# Minibinder design against a Cytobacillus DUF3231 family protein

An isoleucine lying among charged and polar side chains on a target helix marks the centre of this site on a DUF3231 family protein from Cytobacillus.

Target sequence: MTEEKINLSSSELASLWTSYMQNTMSVQFLSYLRETVEDKMISQLVQTACQISEDHIAKLKSIFQQEKIPIPKGFTAEDVNIHAPKVYTDIFMLTYIHHMAKAGMLSYSGFLSLSARKDIRKLFNKTLFATADLFEQSSEIQINKGVFVRSPVIPYPKEIDMVDDKSYFKGLNPFADKRALNAVEISHLHLNFFNNVVGLKLATSFAQMSPRKEVQKICIQGKDISEKHVELFAVTLINNGLQAPIDGDVSITNSTAEVFSDKLILFQLGMLTAAGSGNYATGAAASQRHDLIINYERLAMEVGQYAKDIGNLMVELGYLEQPPGTLDKETLAKNKEKH

Starting minibinder: GDDDDDDFDFFEFLALLRPLRQVISEFFDKYFNDNNDDDDKKLTEEEAFKVTKKIVEKVAKENGLSDKEKDILQKYVDYAVEEFFKFDGDYYFR

In silico complex, binder last:
């Protein structure tokens, strides 16, 4: 007995489409990691990540077919050479999957929160919890291998304090000492530091892979932006007397093999850029010291210019797949035949 | 002068964030897009301060900012420009 199904809402359609694009890209990336990983623990993690994405894609395809929605093009085996020489160290593969799971938890919770149909709610709920388990597994492996990086430990407060002076918000006067960072501000600085470390390594590897000068240039631009932002976040922590995070043993080999298509490269950079912009906005909102807020505003605008450059190049190359859109009402009216 | 940042109002700070974004956006349009078809001819930091000073005057007038508000906006912009040119990545990763 099948229940009568209502049509997908715009939010549900967007969530299915977006997660299809992201997961088809991820499967191609992960299939290369699966072929090149050597460490047994990390190999099992890669296989788990592949299975989560493949299961999600299969359910998305079933839903698109049931609803008679064209399956998006997304990404296919044509976007990866899984037999290419190893570009990423096993530790980087671990770090990448940890980062991917962290970003995925945010995305799937958002998709779930926008879903009304029971089948859609169940889909995103299942993938959200599978992704959270992937994050837990990757964290345990990082701890086991000594590469999990914690934010700085600070002394516990001895009493509850209330802010009693508006100078708590100051930070721009070069002749006055800045107040110490609070734990909330440190948390965001640390998060944004590591997001840029991942972006830096991915952009560097993509610049080595691409045969196109214009793609190489945009990858180098992304590398340079990420290096500058990593330095800013590290120096900000150091100037507050905190240990700057250390960029573990993550490394990229000297291979220049063409592992991923330029379509995949540009899409991955676009995803990182969008996530980075969002994290800077959240950091600005969570920070109270005005110098941090101004920096986040500038960093977000800088990333916004980069996002524009990526989008323009994707359009020029024909790589920007259009999300489902509404019909133009004026065009519909003109096409209506009269008696 | 010497009384310009000792007592600030949180709402005054928030009110200047929109003009700040406007100045930064207009500056980045010039820095990344307008007159630099040649990648090697980017503005220097000194040139950037001159350009952003003009933009601040324009934005302050367009937004009806007081002389005090314009001076504060200029400080925010100067900080943002200084930070933009300060970090090149080489120090941390060398």
């Amino acid at each position: 007995m099948t229940e009568e199904k209502i049509n997908l809402s715009s939010s549900e359609l967007a969530s299915l489409w977006t997660s299809y694009m992201q997961n088809t890209m991820s499967v191609q990336f992960l299939s290369y990691l699966r072929e090149t990983v050597e460490d047994k623990m990390i190999s099992q993690l890669v296989q788990t990540a592949c299975q989560i994405s493949e299961d999600h894609i299969a359910k998305l395809k079933s839903i698109f077919q049931q609803e008679k929605i064209p399956i998006p093009k997304g990404f296919t085996a044509e976007d990866v050479n899984i037999h290419a020489p190893k570009v990423y160290t096993d530790i980087f593969m671990l770090t990448y999957i940890h980062h991917m799971a962290k970003a995925g938890m945010l995305s799937y919770s958002g998709f779930l929160s926008l879903s009304a149909r029971k089948d859609i709610r169940k889909l995103f709920n299942k993938t959200l919890f599978a992704t959270a388990d992937l994050f837990e597994q990757s964290s345990e492996i990082q701890i086991n291998k000594g590469v999990f990086v914690r934010s700085p430990v600070i002394p516990y407060p001895k009493e509850i304090d209330m802010v009693d002076d508006k100078s708590y918000f100051k930070g721009l006067n070069p002749f006055a000492d800045k107040r110490a960072l609070n734990a909330v501000e440190i948390s965001h600085l640390h998060l944004n530091f590591f997001n840029n470390v991942v972006g830096l390594k991915l952009a560097t590897s993509f610049a080595q892979m691409s045969p196109r000068k214009e793609v190489q240039k945009i990858c180098i631009q992304g590398k340079d932006i990420s290096e500058k932002h990593v330095e800013l976040f590290a120096v900000t922590l150091i100037n507050n007397g905190l240990q700057a995070p250390i960029d573990g043993d993550v490394s990229i080999t000297n291979s220049t093999a063409e592992v991923f298509s330029d379509k995949l490269i540009l899409f991955q950079l676009g995803m990182l850029t969008a996530a980075g912009s969002g994290n800077y906005a959240t950091g600005a909102a969570a920070s109270q010291r005005h110098d941090l807020i101004i920096n986040y505003e500038r960093l977000a605008m800088e990333v916004g210019q980069y996002a524009k450059d990526i989008g323009n190049l994707m359009v020029e190359l024909g790589y920007l797949e259009q999300p489902p859109g509404t019909l133009d009402k004026e065009t519909l009216a003109k096409n209506k035949e009269k008696h | 002068g010497d009384d310009d940042d000792d007592d600030f109002d949180f709402f005054e700070f928030l009110a200047l964030l929109r003009p700040l974004r406007q100045v930064i956006s207009e500056f980045f349009d010039k820095y990344f897009n307008d007159n630099n078809d040649d990648d090697d001819k980017k503005l220097t930091e000194e040139e950037a301060f001159k350009v952003t000073k003009k933009i601040v005057e324009k934005v302050a007038k367009e937004n009806g900012l007081s002389d005090k508000e314009k001076d504060i906006l200029q400080k925010y912009v100067d900080y943002a420009v200084e930070e933009f040119f300060k970090f090149d990545g080489d120090y941390y990763f060398r």

All structures and outcomes here are computed by a prediction model, and none comes from an experiment.

That isoleucine is target I294, initially covered by F13 and L20 of binder helix 1 and by Y76 and Y79 of helix 3. The binder has 94 residues, so every higher number below belongs to the target. Each variant is compared with the parent, the best design up to that point.

Variant 1. D5Q/Y92N/F93H underperforms in silico. In the parent, loop residue D5 touches target N173, while Y92 and F93 in the tail cover a largely nonpolar patch that includes target F193, L200 and V230. The variant cannot be placed reliably. Smaller, more polar side chains may suit that patch less well, but no swap is tested alone.

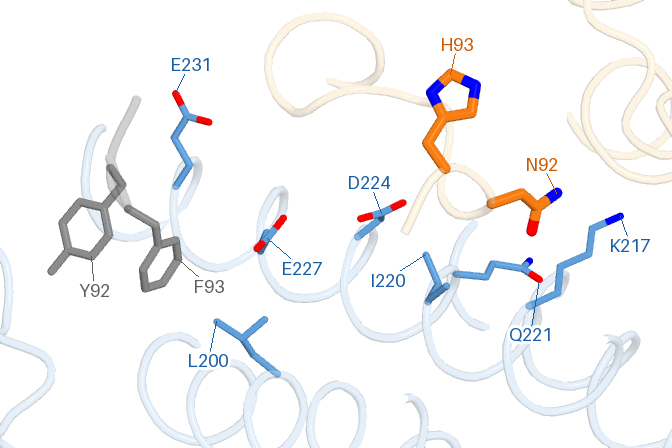
Y92N/F93H, with the variant laid onto the parent's pose near target L200, E227 and E231; old side chains are gray, new ones orange and target residues blue. The close-ups each come from a single predicted structure, whose polar contacts are dashed; the text follows the consensus of the predictions, so the two can differ.

Variant 2. F28E/F32L is predicted to be strongly deleterious. On helix 1, the parent's F28 lies against target R298, M301 and E302, and F32 against Q305. No dependable pose emerges for the variant. A plausible cost is putting a carboxylate beside E302 while uncovering M301.

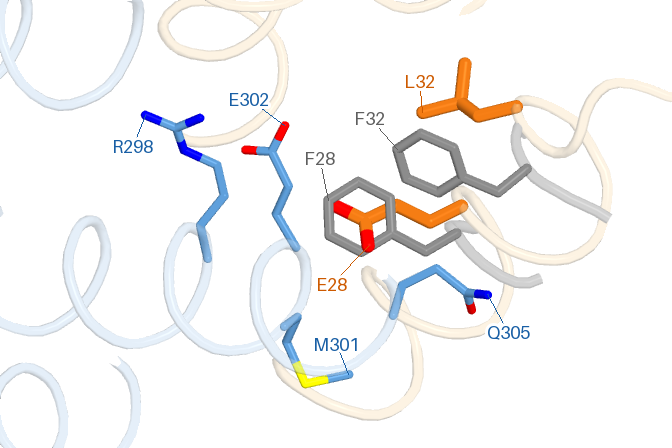
F28E/F32L, shown with target R298, M301, E302 and Q305.

Variant 3. With F10H, predicted affinity rises sharply. The phenylalanine on helix 1 only grazes target H290, whereas histidine hydrogen-bonds to it and rests against target F169. This lone swap earns the credit, probably because imidazole offers a polar nitrogen while remaining a flat ring that can pack. The variant becomes the parent.

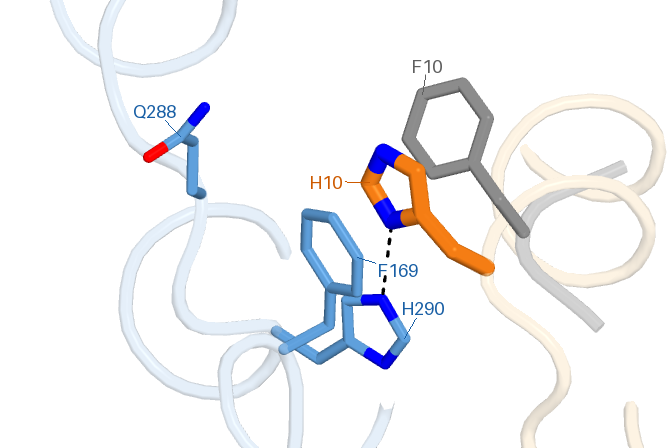
F10H beside target F169, Q288 and H290.

Variant 4. For D6K/R21F/E83N/F93R, the predicted effect is strongly negative. The parent has salt bridges from D6 to target K170 and from R21 to target E297; E83 hydrogen-bonds to N295, and F93 touches V230. The variant's placement is uncertain. Removing the binder's half of both charge pairs, and setting a lysine near K170, may account for the loss.

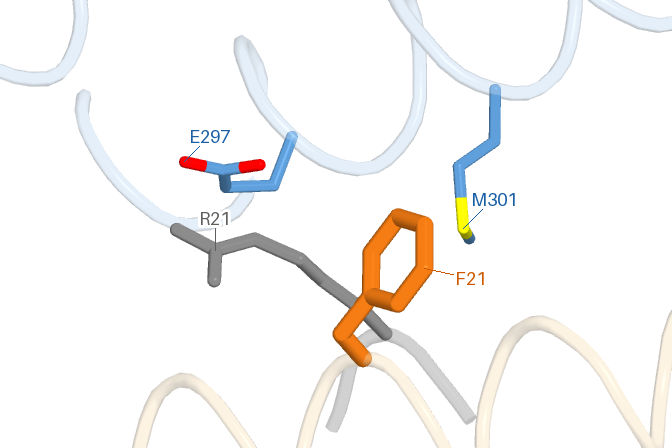
R21F with target E297 and M301.

Variant 5. F13I/N36Y/D88Y underperforms by a wide margin in silico. F13 spans target H290, I293 and I294, but isoleucine misses I293. Y88 trades an acid near target E231 for contact with E302, and loop position 36 makes no lasting contact either way. The binder shifts, and F28 and D29 both lose target Q305. Poorer coverage of the central patch is a likely cause, though it is not isolated.

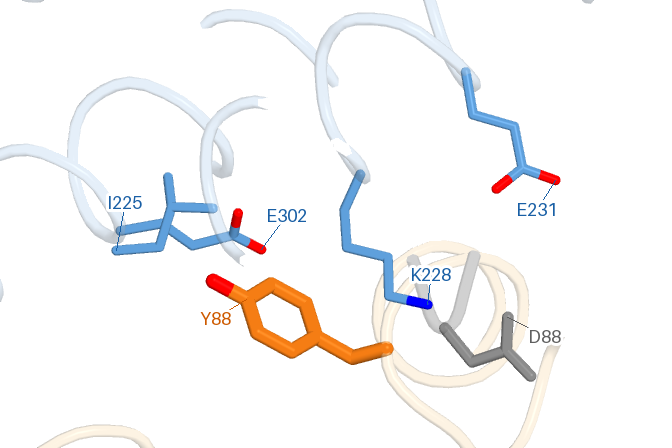
D88Y among target I225, K228, E231 and E302.

Variant 6. I24L/Y76M is predicted to be beneficial. L24 on helix 1 keeps target R298 but leaves M301, and M76 on helix 3 keeps I294 but leaves L172, so the local contacts do not explain the gain. It may come from a shift in pose, in which loop residue D4 pairs with target K170 and D6 hydrogen-bonds to the backbone of G171 and L172. Both swaps are carried forward.

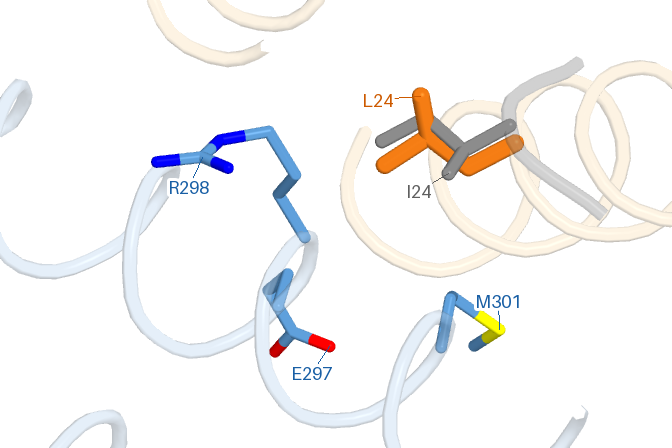
I24L next to target E297, R298 and M301.

Variant 7. Predicted affinity falls steeply with F13Y/E83G/Y92F/F93R. Y13 adds a hydrogen bond to the target backbone at H290 and reaches L172, but gives up I293. Glycine removes E83's bond to target N295 and may loosen helix 3. F92 finds new packing around target V235, while position 93 stays unengaged. The pose moves and the loop contacts of D4 and D6 just gained disappear, so the losses seem to outweigh the additions.

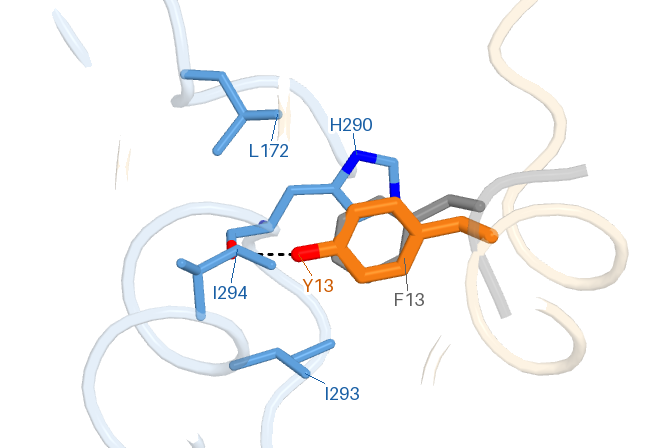
F13Y with target L172, H290, I293 and I294.

Variant 8. D6T/F13S/A80L/D90R has a strongly negative predicted effect. The binder sits in a different pose, with position 6 off the target's K170 loop, position 13 off the I294 patch and position 80 off R298. R90 gains a salt bridge to target E231, which does not compensate. Losing the central ring and enlarging a closely packed alanine could each upset the original fit.

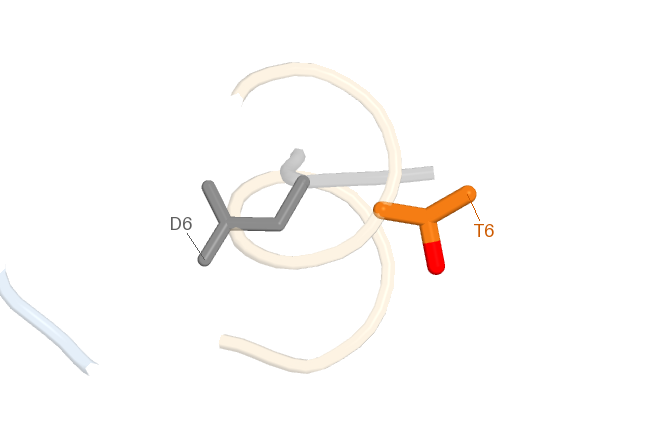
D6T, with the parent laid onto the new pose and no target residue near enough to draw.

Variant 9. F32Y/M76L/E83D underperforms the parent in silico. Y32 still touches target Q305, and L76 still touches I294. The shorter acid at 83 exchanges a hydrogen bond to target N295 for a salt bridge to R298. Elsewhere F8, L20 and F28 lose some packing, but the contacts point to no single culprit.

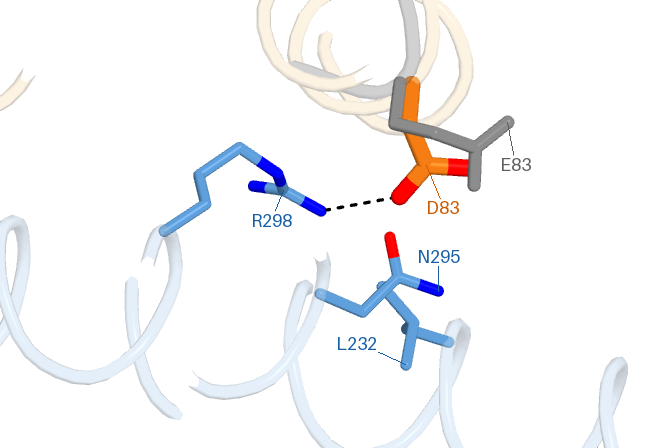
E83D near target L232, N295 and R298.

Variant 10. H10N/L17G/R21V/Y92I is predicted to be highly deleterious. N10 keeps the histidine's contacts, and position 92 has no settled partner before or after. The likelier damage lies mid-helix 1, where G17 loses target I293 and V21 keeps M301 but loses the salt bridge to E297. Glycine and valine are also poorer helix formers than the residues they replace.

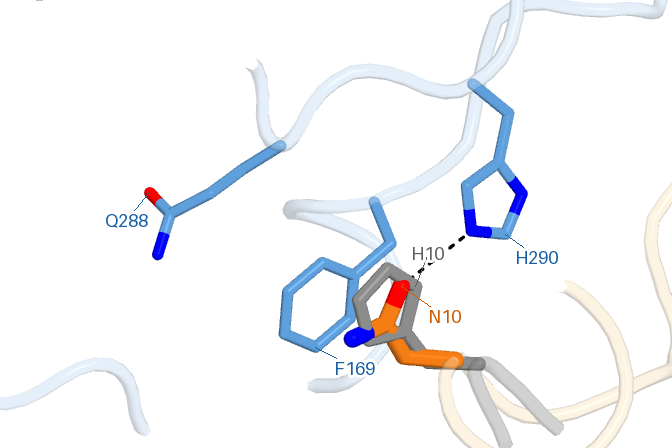
H10N beside target F169, Q288 and H290.

Variant 11. D5E/F28I/N36Y outperforms the parent in silico. D5 has no stable partner, but the longer E5 lies along target K170 and L172 and hydrogen-bonds to H290 and the backbone of G171 and L172. D6 gives up G171 and forms a salt bridge with K170. I28 keeps target M301, E302 and Q305 while losing R298, and Y36 stays free. The rearranged loop is the most plausible source of the gain, and all three swaps enter the parent.

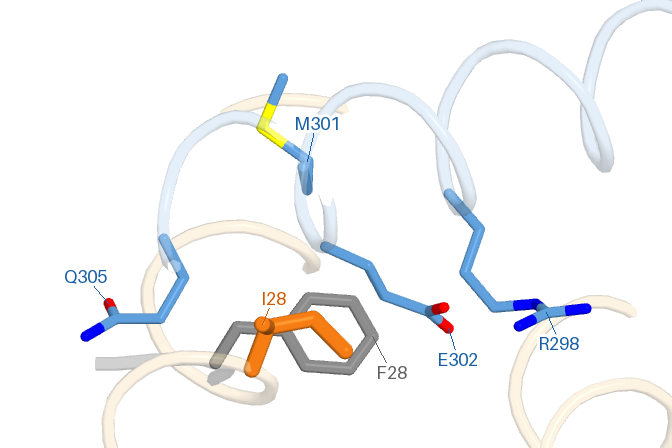
F28I with target R298, M301, E302 and Q305.

Variant 12. With L17N, predicted affinity falls. The helix 1 leucine rests on target I293, whereas asparagine only brushes I293 and E297; E83 also loses its bond to target N295. This single swap suggests that I293 needs a nonpolar partner, a role that a short amide fills poorly.

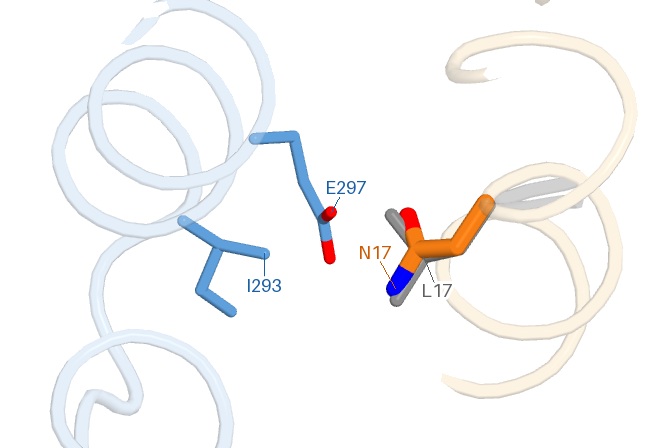
L17N opposite target I293 and E297.

Variant 13. The predicted effect of I28R/A80Q is strongly negative. R28 abandons target M301 and E302 and scarcely reaches Q305. Where A80 bonds to target R298 through its backbone, Q80 contacts and hydrogen-bonds to both I294 and R298. Its helix 3 neighbours lose out, however: E83 leaves N295 and F84 leaves R298. Crowding at 80 and lost packing at 28 may both contribute.

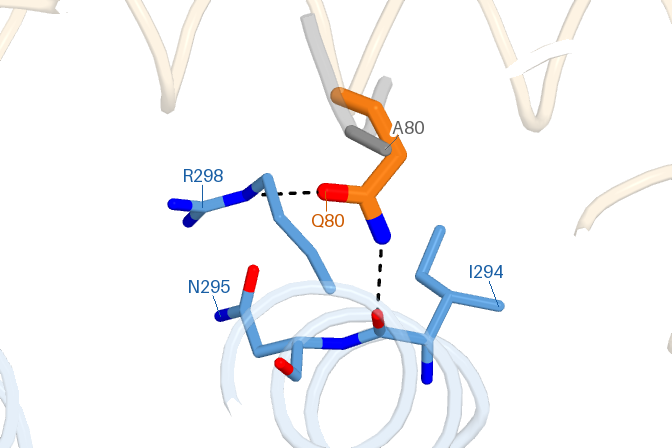
A80Q with target I294, N295 and R298.

Variant 14. Predicted affinity rises with K75Y/Y79F/D88Y/D90P. On helix 3, Y75 reaches target L172, which the lysine does not, and F79 keeps L172, D291 and I294. Y88 replaces an acid near target E231, lies against K228 and hydrogen-bonds to E302. P90 makes no lasting contact. Added aromatic packing and reduced repulsion are reasonable explanations, although D88Y also appears in variant 5 and cannot be credited alone. All four swaps are kept.

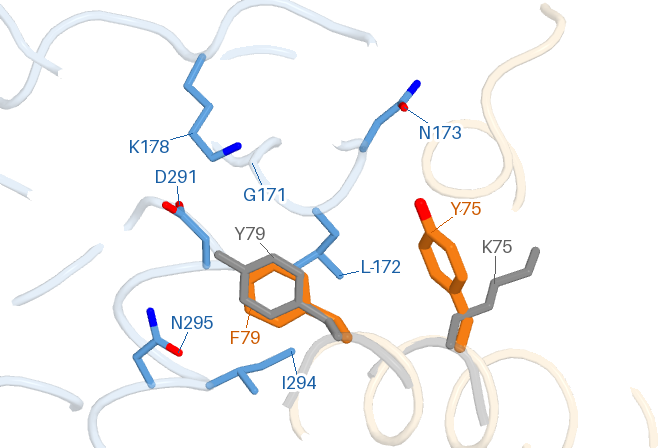
Y79F and K75Y, with target residues including L172, D291 and I294.

Variant 15. D3N/E83D/Y92E is predicted to be neutral, and the parent stays. N3 loses target N173, E92 loses E231, and D83 again trades N295 for a salt bridge to R298. These contacts near the chain ends appear dispensable here, and the result cautions against blaming E83D alone for variant 9.

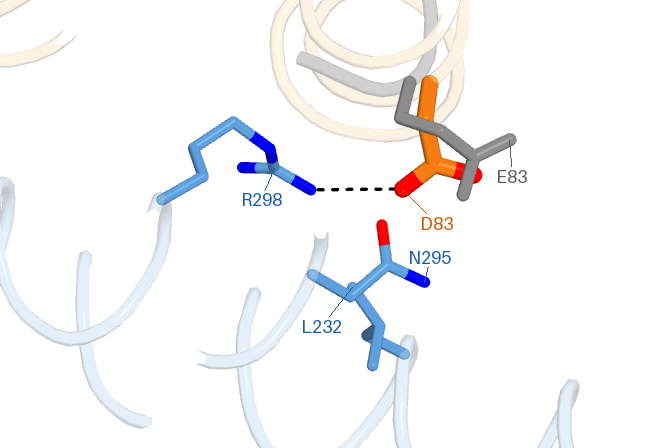
E83D shown with target L232, N295 and R298.

Variant 16. D3F/R21Q/D29E leaves predicted affinity about level and is not adopted. F3 loses target N173, while E29 preserves the salt bridge to K308. Q21 still lies against target E297, with a hydrogen bond replacing the salt bridge, which suggests that a long polar side chain can serve without a charge.

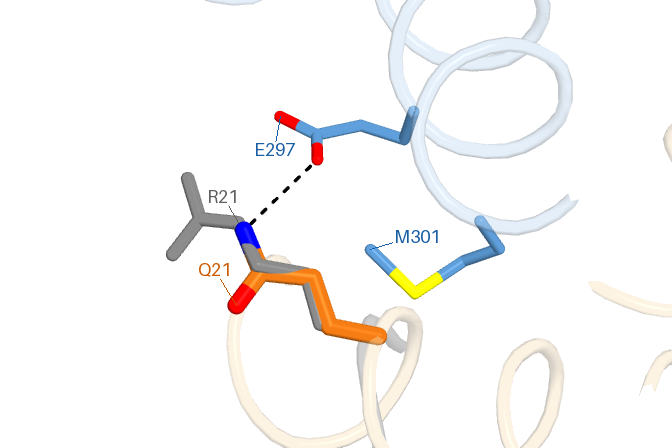
R21Q beside target E297 and M301.

Variant 17. F87L matches the parent in silico and is not carried forward. Leucine on helix 3 touches target K228, E231 and L232, as the ring does, and adds a backbone hydrogen bond to K228. Nonpolar bulk seems sufficient here, aromatic or not.

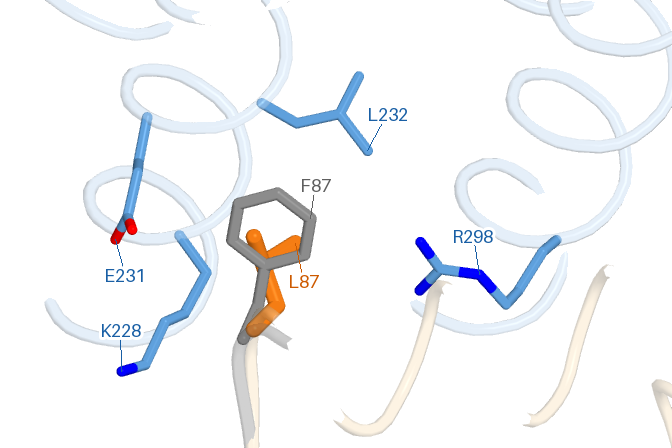
F87L among target K228, E231, L232 and R298.

The best design is variant 14, which far outperforms the start in silico and has a confidently modelled interface. It carries D5E/F10H/I24L/F28I/N36Y/K75Y/Y76M/Y79F/D88Y/D90P.

Final sequence: GDDDEDDFDHFEFLALLRPLRQVLSEFIDKYFNDNYDDDDKKLTEEEAFKVTKKIVEKVAKENGLSDKEKDILQYMVDFAVEEFFKFYGPYYFR

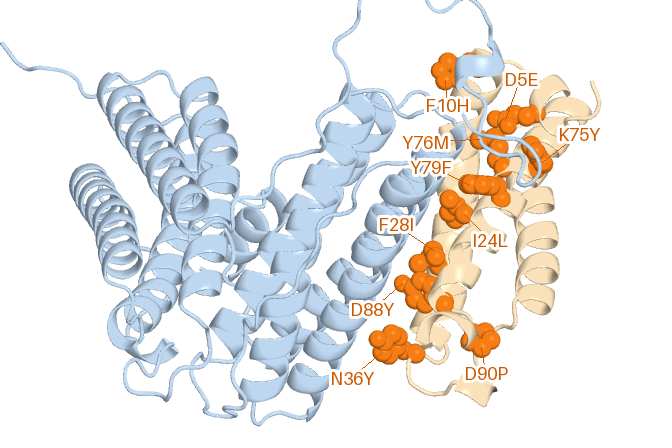
The final complex, with the target pale blue, the binder pale orange and side chains that differ from the start as orange spheres.

Against this target, the predictions favor nonpolar cover for I293, I294 and L172, supplied by binder F13, L17, L20, Y75, M76 and F79. Beside it they favor histidine at 10, hydrogen-bonded to target H290. H10 and L17 have the firmest support, since single swaps test them.

Mostly from combined swaps, the predictions also favor acids at binder 5 and 6 for the target's K170 loop, a long hydrogen-bond donor at 21 for E297, and hydrophobic residues at 24 and 28 along R298 and M301. On helix 3 they favor a small residue at 80, an acid at 83 near target N295, phenylalanine or leucine at 87, and tyrosine at 88. They argue against replacing F13, putting asparagine or glycine at 17, making 21 nonpolar, charging 28 or enlarging 80.